# A nanobody against a bacterial transposase DDE domain-containing protein

Target sequence: MKKTRFVSSDPELQLRGRLVRSLGALRKMLPGSFVERRRRCGRPNCRCADGQHLHSQYQLSVLAEGKLKTYNVPAAQAELVRHRVGLHRRFEKAAAMISALNLRRWLRQSKPREQ

Starting nanobody, numbered sequentially along the chain: QVKLQQSGGGLVQPGGSLRLSCAASESISGMYLMGWYRQAPGNQRELVATIFDDGVKIYADSVKGRFTISRDNAKNTVYLQMNNLEPGDTAVYYCNLIFLRGPNRPSDYWGQGTQVTVSS

Structure prediction before any mutation:
């Protein structure tokens, strides 16, 4: 039989707890930006040369150590990489929400002076 | 600057219903967290309901099953439908929006407040 006495009655803490628990599902996040480009391959005998049968090229661009690095993403991995970059966006949102809730609570309790 | 304009509220008998509205001055399709807090006299402001940008909803246990949060992106408006109201729901209700424009740049906006009174 599970005890329910330890469940917080403060709904703001319940919200924060839900945000924190959601982070586990985001553990495979990838940094950066995922971009699809429609391009000609540059070969004169390819169907893409007419501009109507363009190839999809997928790229992952990451800012690391102050430098922008761009990686080609194989088409077979494109959906997976897009999804994992999306997990990073969700992580950024969750972190911002947790931080905002914590700041709100700290200001309410400590009432610090704003400079 | 985002402005939040609240409407609705008023006096209602126990068991009655009210619908609160919160209209944002600009598009809320990119917002991360919008919801409702309430504050009764002598109490701290408490979270009532919130809705995420992906549609997930969270309710305080005291209002679960009675209150419903929803949004209308075409009108940039979030609603709180309050059914089966009790005297303990009497409070000033505040709309809240946390909007993130970039990393570590959250903006926290509040509506002006709307009084809800549940009394015989």
């Amino acid at each position: 039989m599970k005890k329910t006495r330890f469940v917080s009655s403060d709904p703001e803490l319940q919200l924060r707890g839900r945000l924190v628990r959601s982070l586990g599902a985001l553990r495979k996040m990838l940094p950066g930006s995922f971009v699809e480009r429609r391009r000609r391959c540059g070969r004169p005998n390819c169907r893409c040369a007419d501009g109507q049968h363009l190839h999809s090229q997928y790229q992952l661009s990451v800012l690391a150590e102050g430098k922008l690095k761009t990686y080609n993403v194989p088409a077979a991995q494109a959906e997976l990489v897009r999804h994992r970059v999306g997990l990073h966006r969700r992580f950024e949102k969750a972190a911002a929400m947790i931080s905002a809730l914590n700041l709100r609570r700290w200001l309410r309790q400590s009432k610090p002076r704003e400079q | 600057q985002v402005k939040l304009q609240q409407s609705g509220g008023g006096l209602v008998q126990p068991g009655g219903s009210l619908r609160l509205s919160c209209a944002a001055s600009e598009s809320i399709s990119g917002m991360y967290l919008m919801g409702w807090y309430r504050q009764a006299p002598g109490n701290q402001r408490e979270l009532v309901a919130t809705i995420f940008d992906d549609g997930v909803k969270i309710y305080a246990d005291s209002v679960k099953g009675r209150f419903t949060i929803s949004r209308d992106n075409a009108k940039n408006t979030v609603y709180l439908q309050m059914n089966n109201l009790e005297p303990g729901d009497t409070a000033v209700y505040y709309c809240n929006l946390i909007f993130l424009r970039g990393p570590n740049r959250p903006s926290d906006y509040w509506g002006q407040g709307t009084q809800v009174t549940v009394s015989s």

All structures and effects on binding described here came from computational prediction, not measurement.

## Round 1: V56R + I58V

Both mutations lay in CDR2 of the starting nanobody, which had no reliable pose and so no assignable contacts. By the model's reckoning, the variant bound about as well as its parent. It remained without a dependable pose, and the template was unchanged.

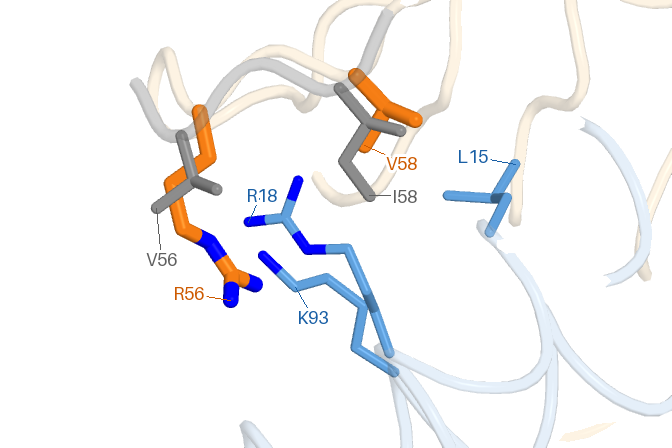
V56R + I58V with target L15, R18 and K93; in close-ups, old side chains are gray, new ones orange and target residues blue. The close-ups each come from a single predicted structure, whose polar contacts are dashed; a bond that most other predictions lack is treated as absent in the text.

## Round 2: L100G + N104G

These mutations removed two CDR3 side chains, neither with known contacts. The target was predicted to be bound far better, and this variant became the template. A defined pose emerged, with binder G100 grazing target K93, A96 and M97, and G104 making no consistent contact. The glycines may have relieved crowding or let the loop bend differently, though their contributions could not be separated.

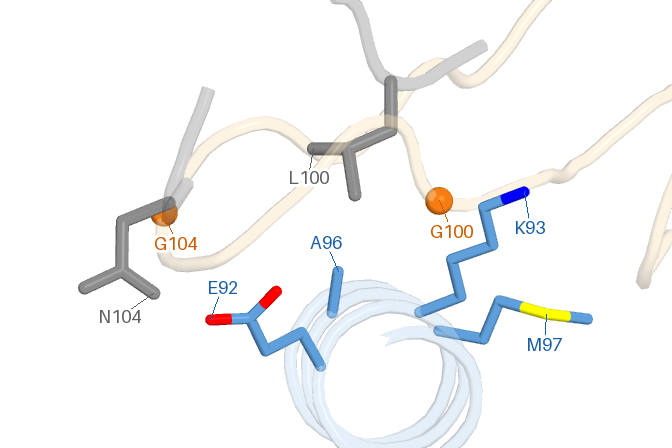
L100G + N104G with target E92, K93, A96 and M97.

## Round 3: M31L + G100V

Binder M31, in CDR1, rested on target R90 and A94, while G100 skimmed K93, A96 and M97. The pair seemed to leave affinity intact and was not adopted. L31 additionally reached target K93 and M97, V100 packed against K93, and binder D53 gained a salt bridge to R90. Binder I98 lost target L101, however, so gains and losses may have cancelled.

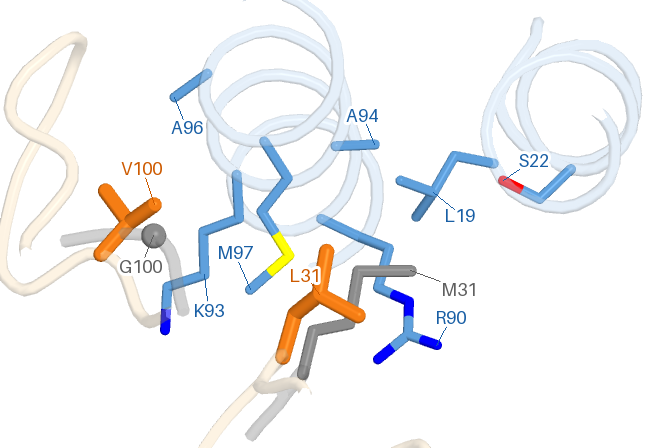
M31L + G100V with target residues including R90, K93, A94 and M97.

## Round 4: K57T

Binder K57, in CDR2, had no persistent contact with the target. The variant was modelled as about equal to the template, which stayed. Threonine made no lasting contact either, as expected for a position outside the interface.

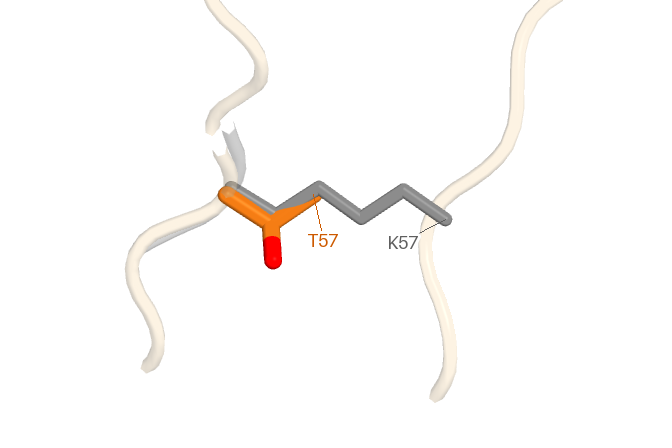
K57T, with no target residue near enough to draw.

## Round 5: Y32W + I98G

Binder Y32, in CDR1, brushed target M97, and I98, in CDR3, lay against L101. Predicted binding worsened, and the pair was dropped. The pose shifted, with W32 covering target K93, A96 and M97 and G98 holding nothing. Losing the hydrophobic contact with L101 was a plausible cause, but so was accommodating the bulky indole.

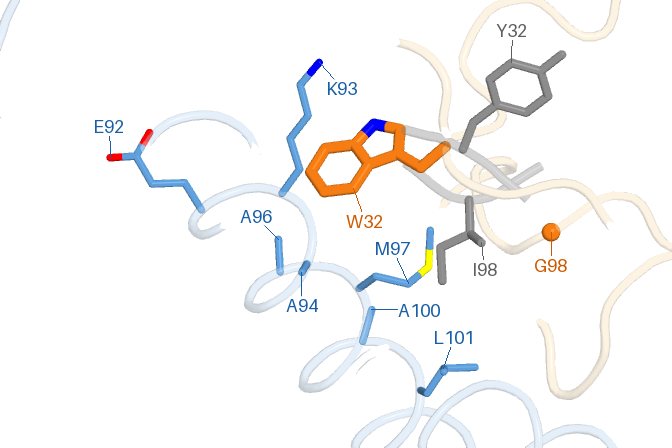
Y32W + I98G with target residues including K93, A96, M97 and L101.

## Round 6: T50I + D54G

In CDR2, T50 packed against target L15 and D54 formed a salt bridge with target R18. The mutations seemed to diminish affinity sharply and were discarded. No reliable pose remained. Removing the carboxylate may have cost an anchor, although the larger side chain at 50 could also have contributed.

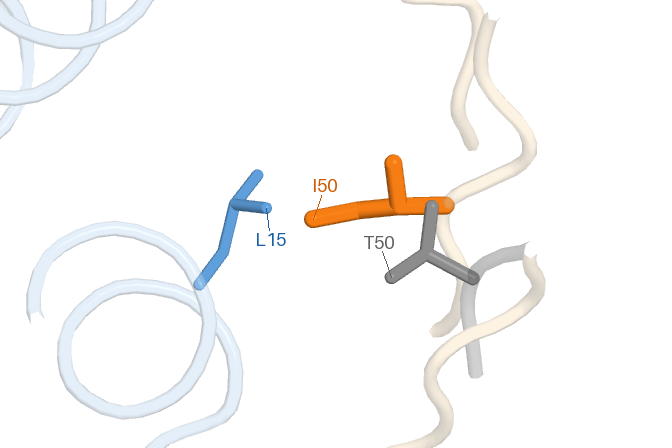
T50I with target L15.

## Round 7: G100A

Binder G100 lay lightly against target K93, A96 and M97. By the model's reckoning, alanine served about as well, and the template kept glycine. The new side chain packed on K93, so there was apparently room for a methyl group but little reward for it.

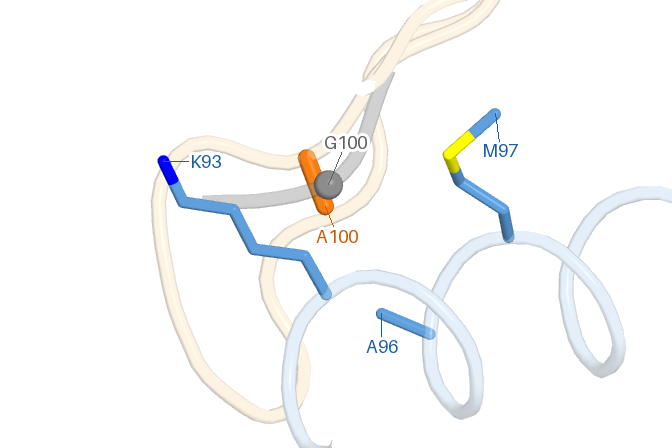
G100A with target K93, A96 and M97.

## Round 8: F52I + N96L

The ring of F52, in CDR2, spanned target L15, R18 and L19, while binder N96, in CDR3, hydrogen-bonded to target R104. The target was predicted to be bound less well, and neither mutation was kept.

I52 reached only L15, and L96 merely brushed R104. Binder Y37 also lost its hydrogen bond to R104, T50 lost L15, and M31 lost A94. Binder Y32 gained packing on K93 and M97, and D53 a salt bridge to K93, but these apparently could not make up for the missing ring and polar contacts.

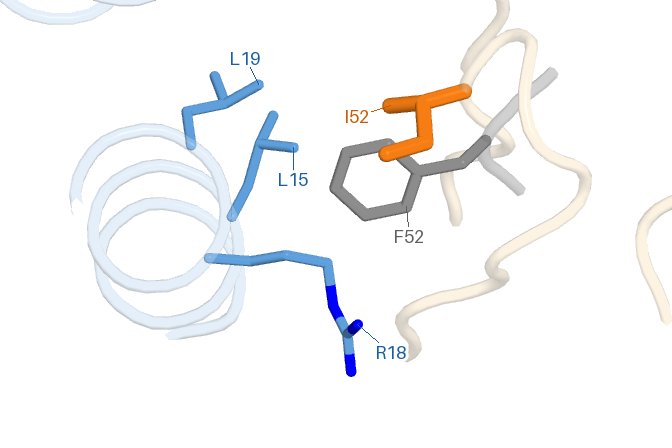
F52I with target L15, R18 and L19.

## Round 9: Y32L + D108E

Binder Y32 touched target M97 only lightly, whereas D108, in CDR3, formed a salt bridge with target R104. The pair seemed to weaken binding greatly and was set aside. The model found no convincing pose. Glutamate preserved the charge, so its extra length or the loss of the tyrosine ring might have been responsible.

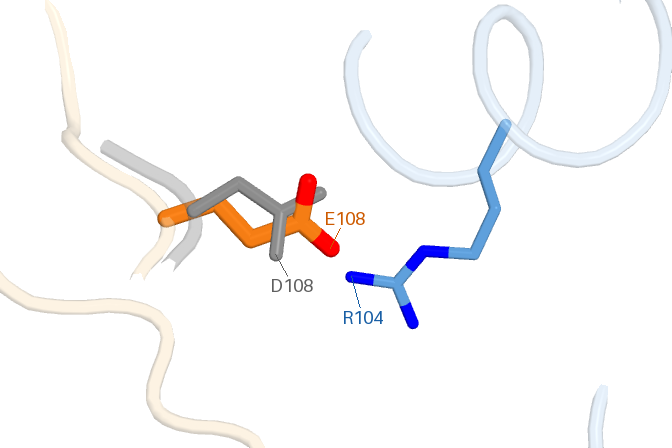
D108E with target R104, the variant laid onto the earlier design's pose.

## Round 10: T50I

This time binder T50, which rested on target L15, was mutated alone. The variant was computed to be a weaker binder and was not retained. Isoleucine still packed on L15, so the contacts did not explain the drop. The loss was smaller than in round 6, suggesting that D54G had added damage of its own.

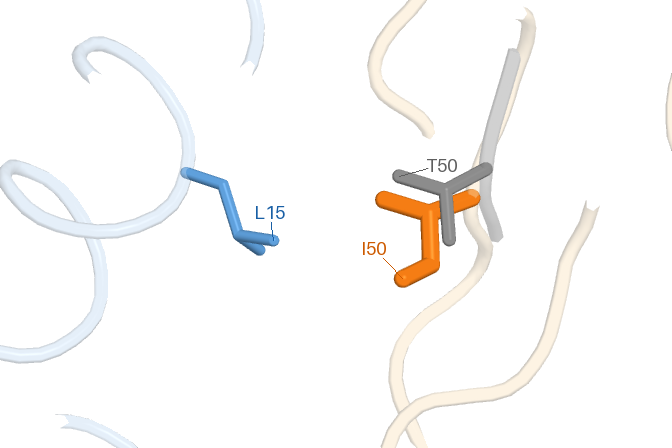
T50I on its own, with target L15.

## Round 11: I98L

Binder I98 packed against target L101. With leucine there, the target was predicted to be bound better, and the variant became the template. L98 kept L101 and added target M97. Moving the branch one carbon further from the backbone probably fitted this hydrophobic stretch of helix more closely.

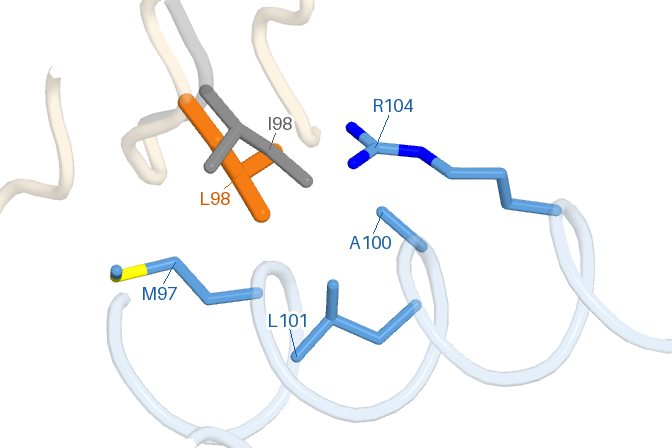
I98L with target M97, A100, L101 and R104.

## Round 12: F99L + D108E

In CDR3, F99 grazed target M97 and D108 paired with target R104. The mutations seemed to diminish affinity and were not carried forward. L99 made no regular contact, although E108 kept the salt bridge and binder M31 gained target K93. Either change could have been responsible, but both variants containing glutamate had now fared worse, hinting that the geometry of the ion pair mattered.

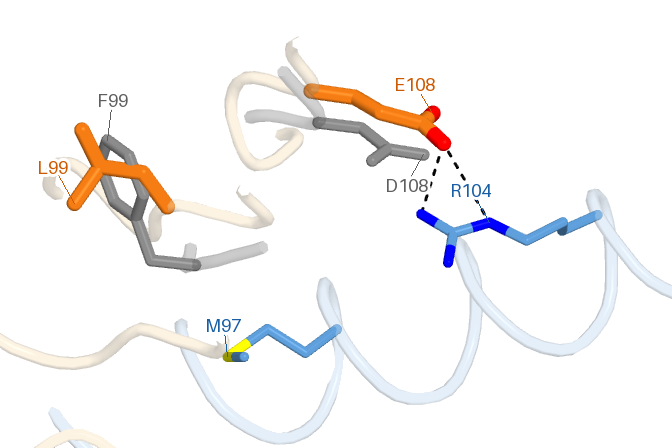
F99L + D108E with target M97 and R104.

## Round 13: G100V

Binder G100 still skimmed target K93, A96 and M97. By the model's reckoning, the valine variant was a far weaker binder, so glycine stayed. V100 packed on K93 and A96, and binder M31 gained K93, but binder P103 lost target E92.

The branched side chain may have displaced the loop. Valine had been tolerated in round 3, alongside M31L and with isoleucine at 98, so its cost apparently depended on its neighbors.

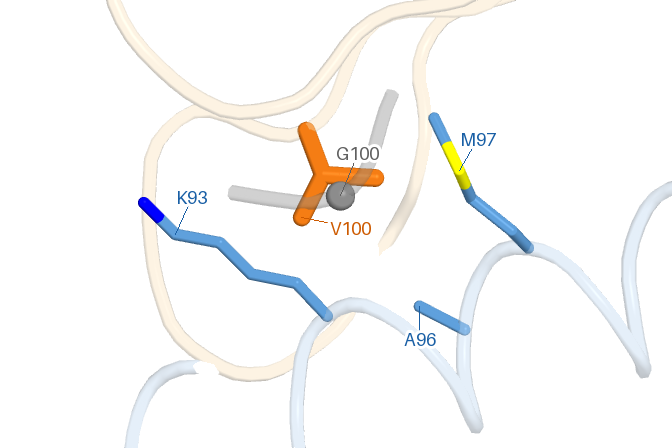
G100V with target K93, A96 and M97.

## Round 14: D108Q

This mutation replaced the binder aspartate that paired with target R104 with a neutral amide. Binding was predicted to be much worse, and the template stood. The variant had no dependable pose. Glutamine is both uncharged and longer than aspartate, and together with the glutamate variants it suggested that a short acid suited this arginine best.

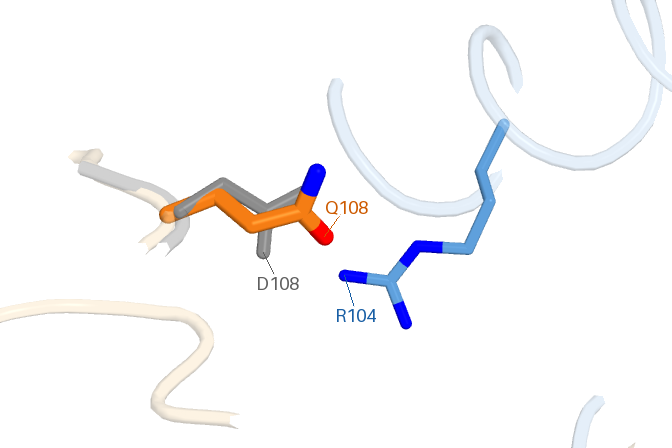
D108Q with target R104, the variant laid onto the earlier design's pose.

## Round 15: M31L + P106V

Binder M31 now lay against target L19, A94 and M97, and P106, in CDR3, against target A96 and A100. The pair seemed to leave affinity much as it was and was not adopted. L31 added R90, while V106 held only A100, perhaps an even trade.

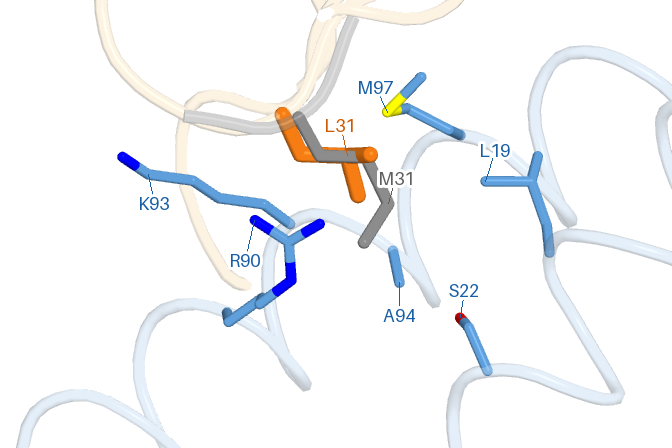
M31L with target residues including L19, R90, A94 and M97.

## Round 16: F99I + P106V

Binder F99 brushed target M97, and P106 sat on target A96 and A100. The model judged this variant a stronger binder, and it became the template. I99 still only grazed M97, but V106 covered A96, M97 and A100, and binder M31 gained R90 and K93. CDR3 may have settled more snugly on the helix. Since P106V had brought no gain when paired with M31L, valine alone could not be credited.

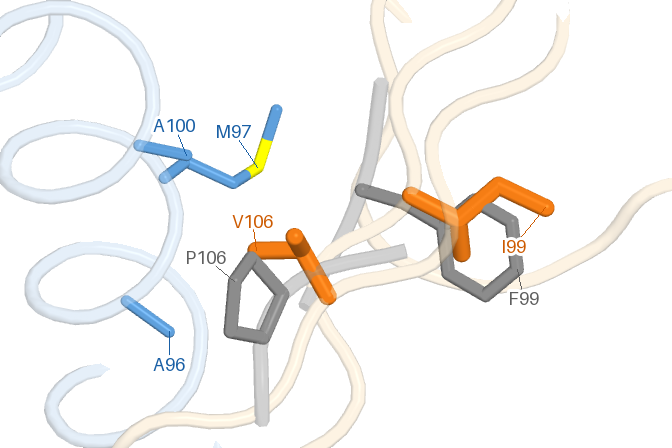
F99I + P106V with target A96, M97 and A100.

## Round 17: F52Y + G100P

Binder F52 covered target L15, R18 and L19, and G100 lightly met K93 and M97. The target was predicted to be bound less well, and the pair was dropped. Y52 kept the ring contacts and added a hydrogen bond to the L15 backbone, while P100 packed on K93 and M97. However, binder M31 lost R90 and V106 lost M97. Proline may have constrained the loop unfavorably, though a cost from the tyrosine hydroxyl could not be excluded.

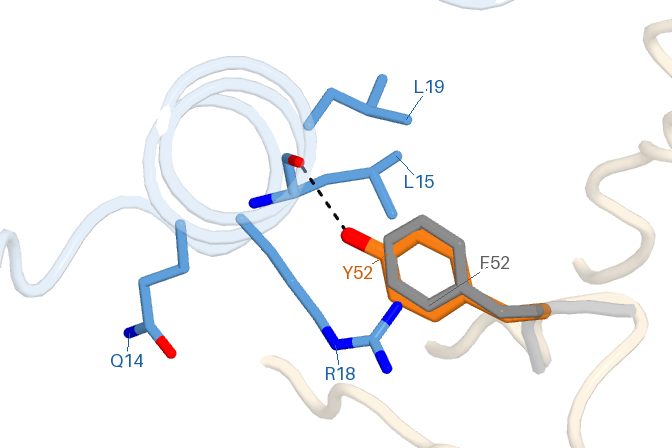
F52Y + G100P with target Q14, L15, R18 and L19.

## The resulting design

The best design came from round 16 and carried I98L + F99I + L100G + N104G + P106V, all in CDR3. It had a confidently modelled interface and was predicted to bind far better than the starting nanobody.

Final sequence: QVKLQQSGGGLVQPGGSLRLSCAASESISGMYLMGWYRQAPGNQRELVATIFDDGVKIYADSVKGRFTISRDNAKNTVYLQMNNLEPGDTAVYYCNLLIGRGPGRVSDYWGQGTQVTVSS

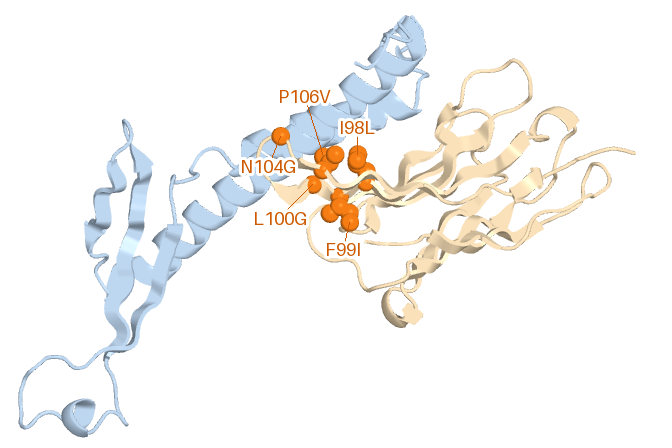
The final complex, with the target pale blue, the binder pale orange and side chains that differ from the start as orange spheres.

## What this target wants from a binder

The predictions favored hydrophobic cover on two helical patches. Around target M97, binder M31, L33, L98 and V106 supplied it, with leucine at 98 outperforming isoleucine. Around target L15, they favored phenylalanine at 52 and the small threonine at 50, with binder I58, L47 and A60 extending the surface to target P11.

They also favored polar partners for two target arginines. R18 paired with binder D54. R104 was held by a salt bridge from binder D108, hydrogen bonds from N96 and framework Y37, and packing from W110.

In CDR3, the model preferred glycine or alanine at 100, in a loop that also had glycine at 104. It argued against replacing D108, enlarging T50 or relying on bulk at 100, and variants that stripped side-chain contacts from 52, 54, 96 or 98 also fared worse, though always as paired mutations. Extra contacts seemed to help only when the existing anchors stayed in place.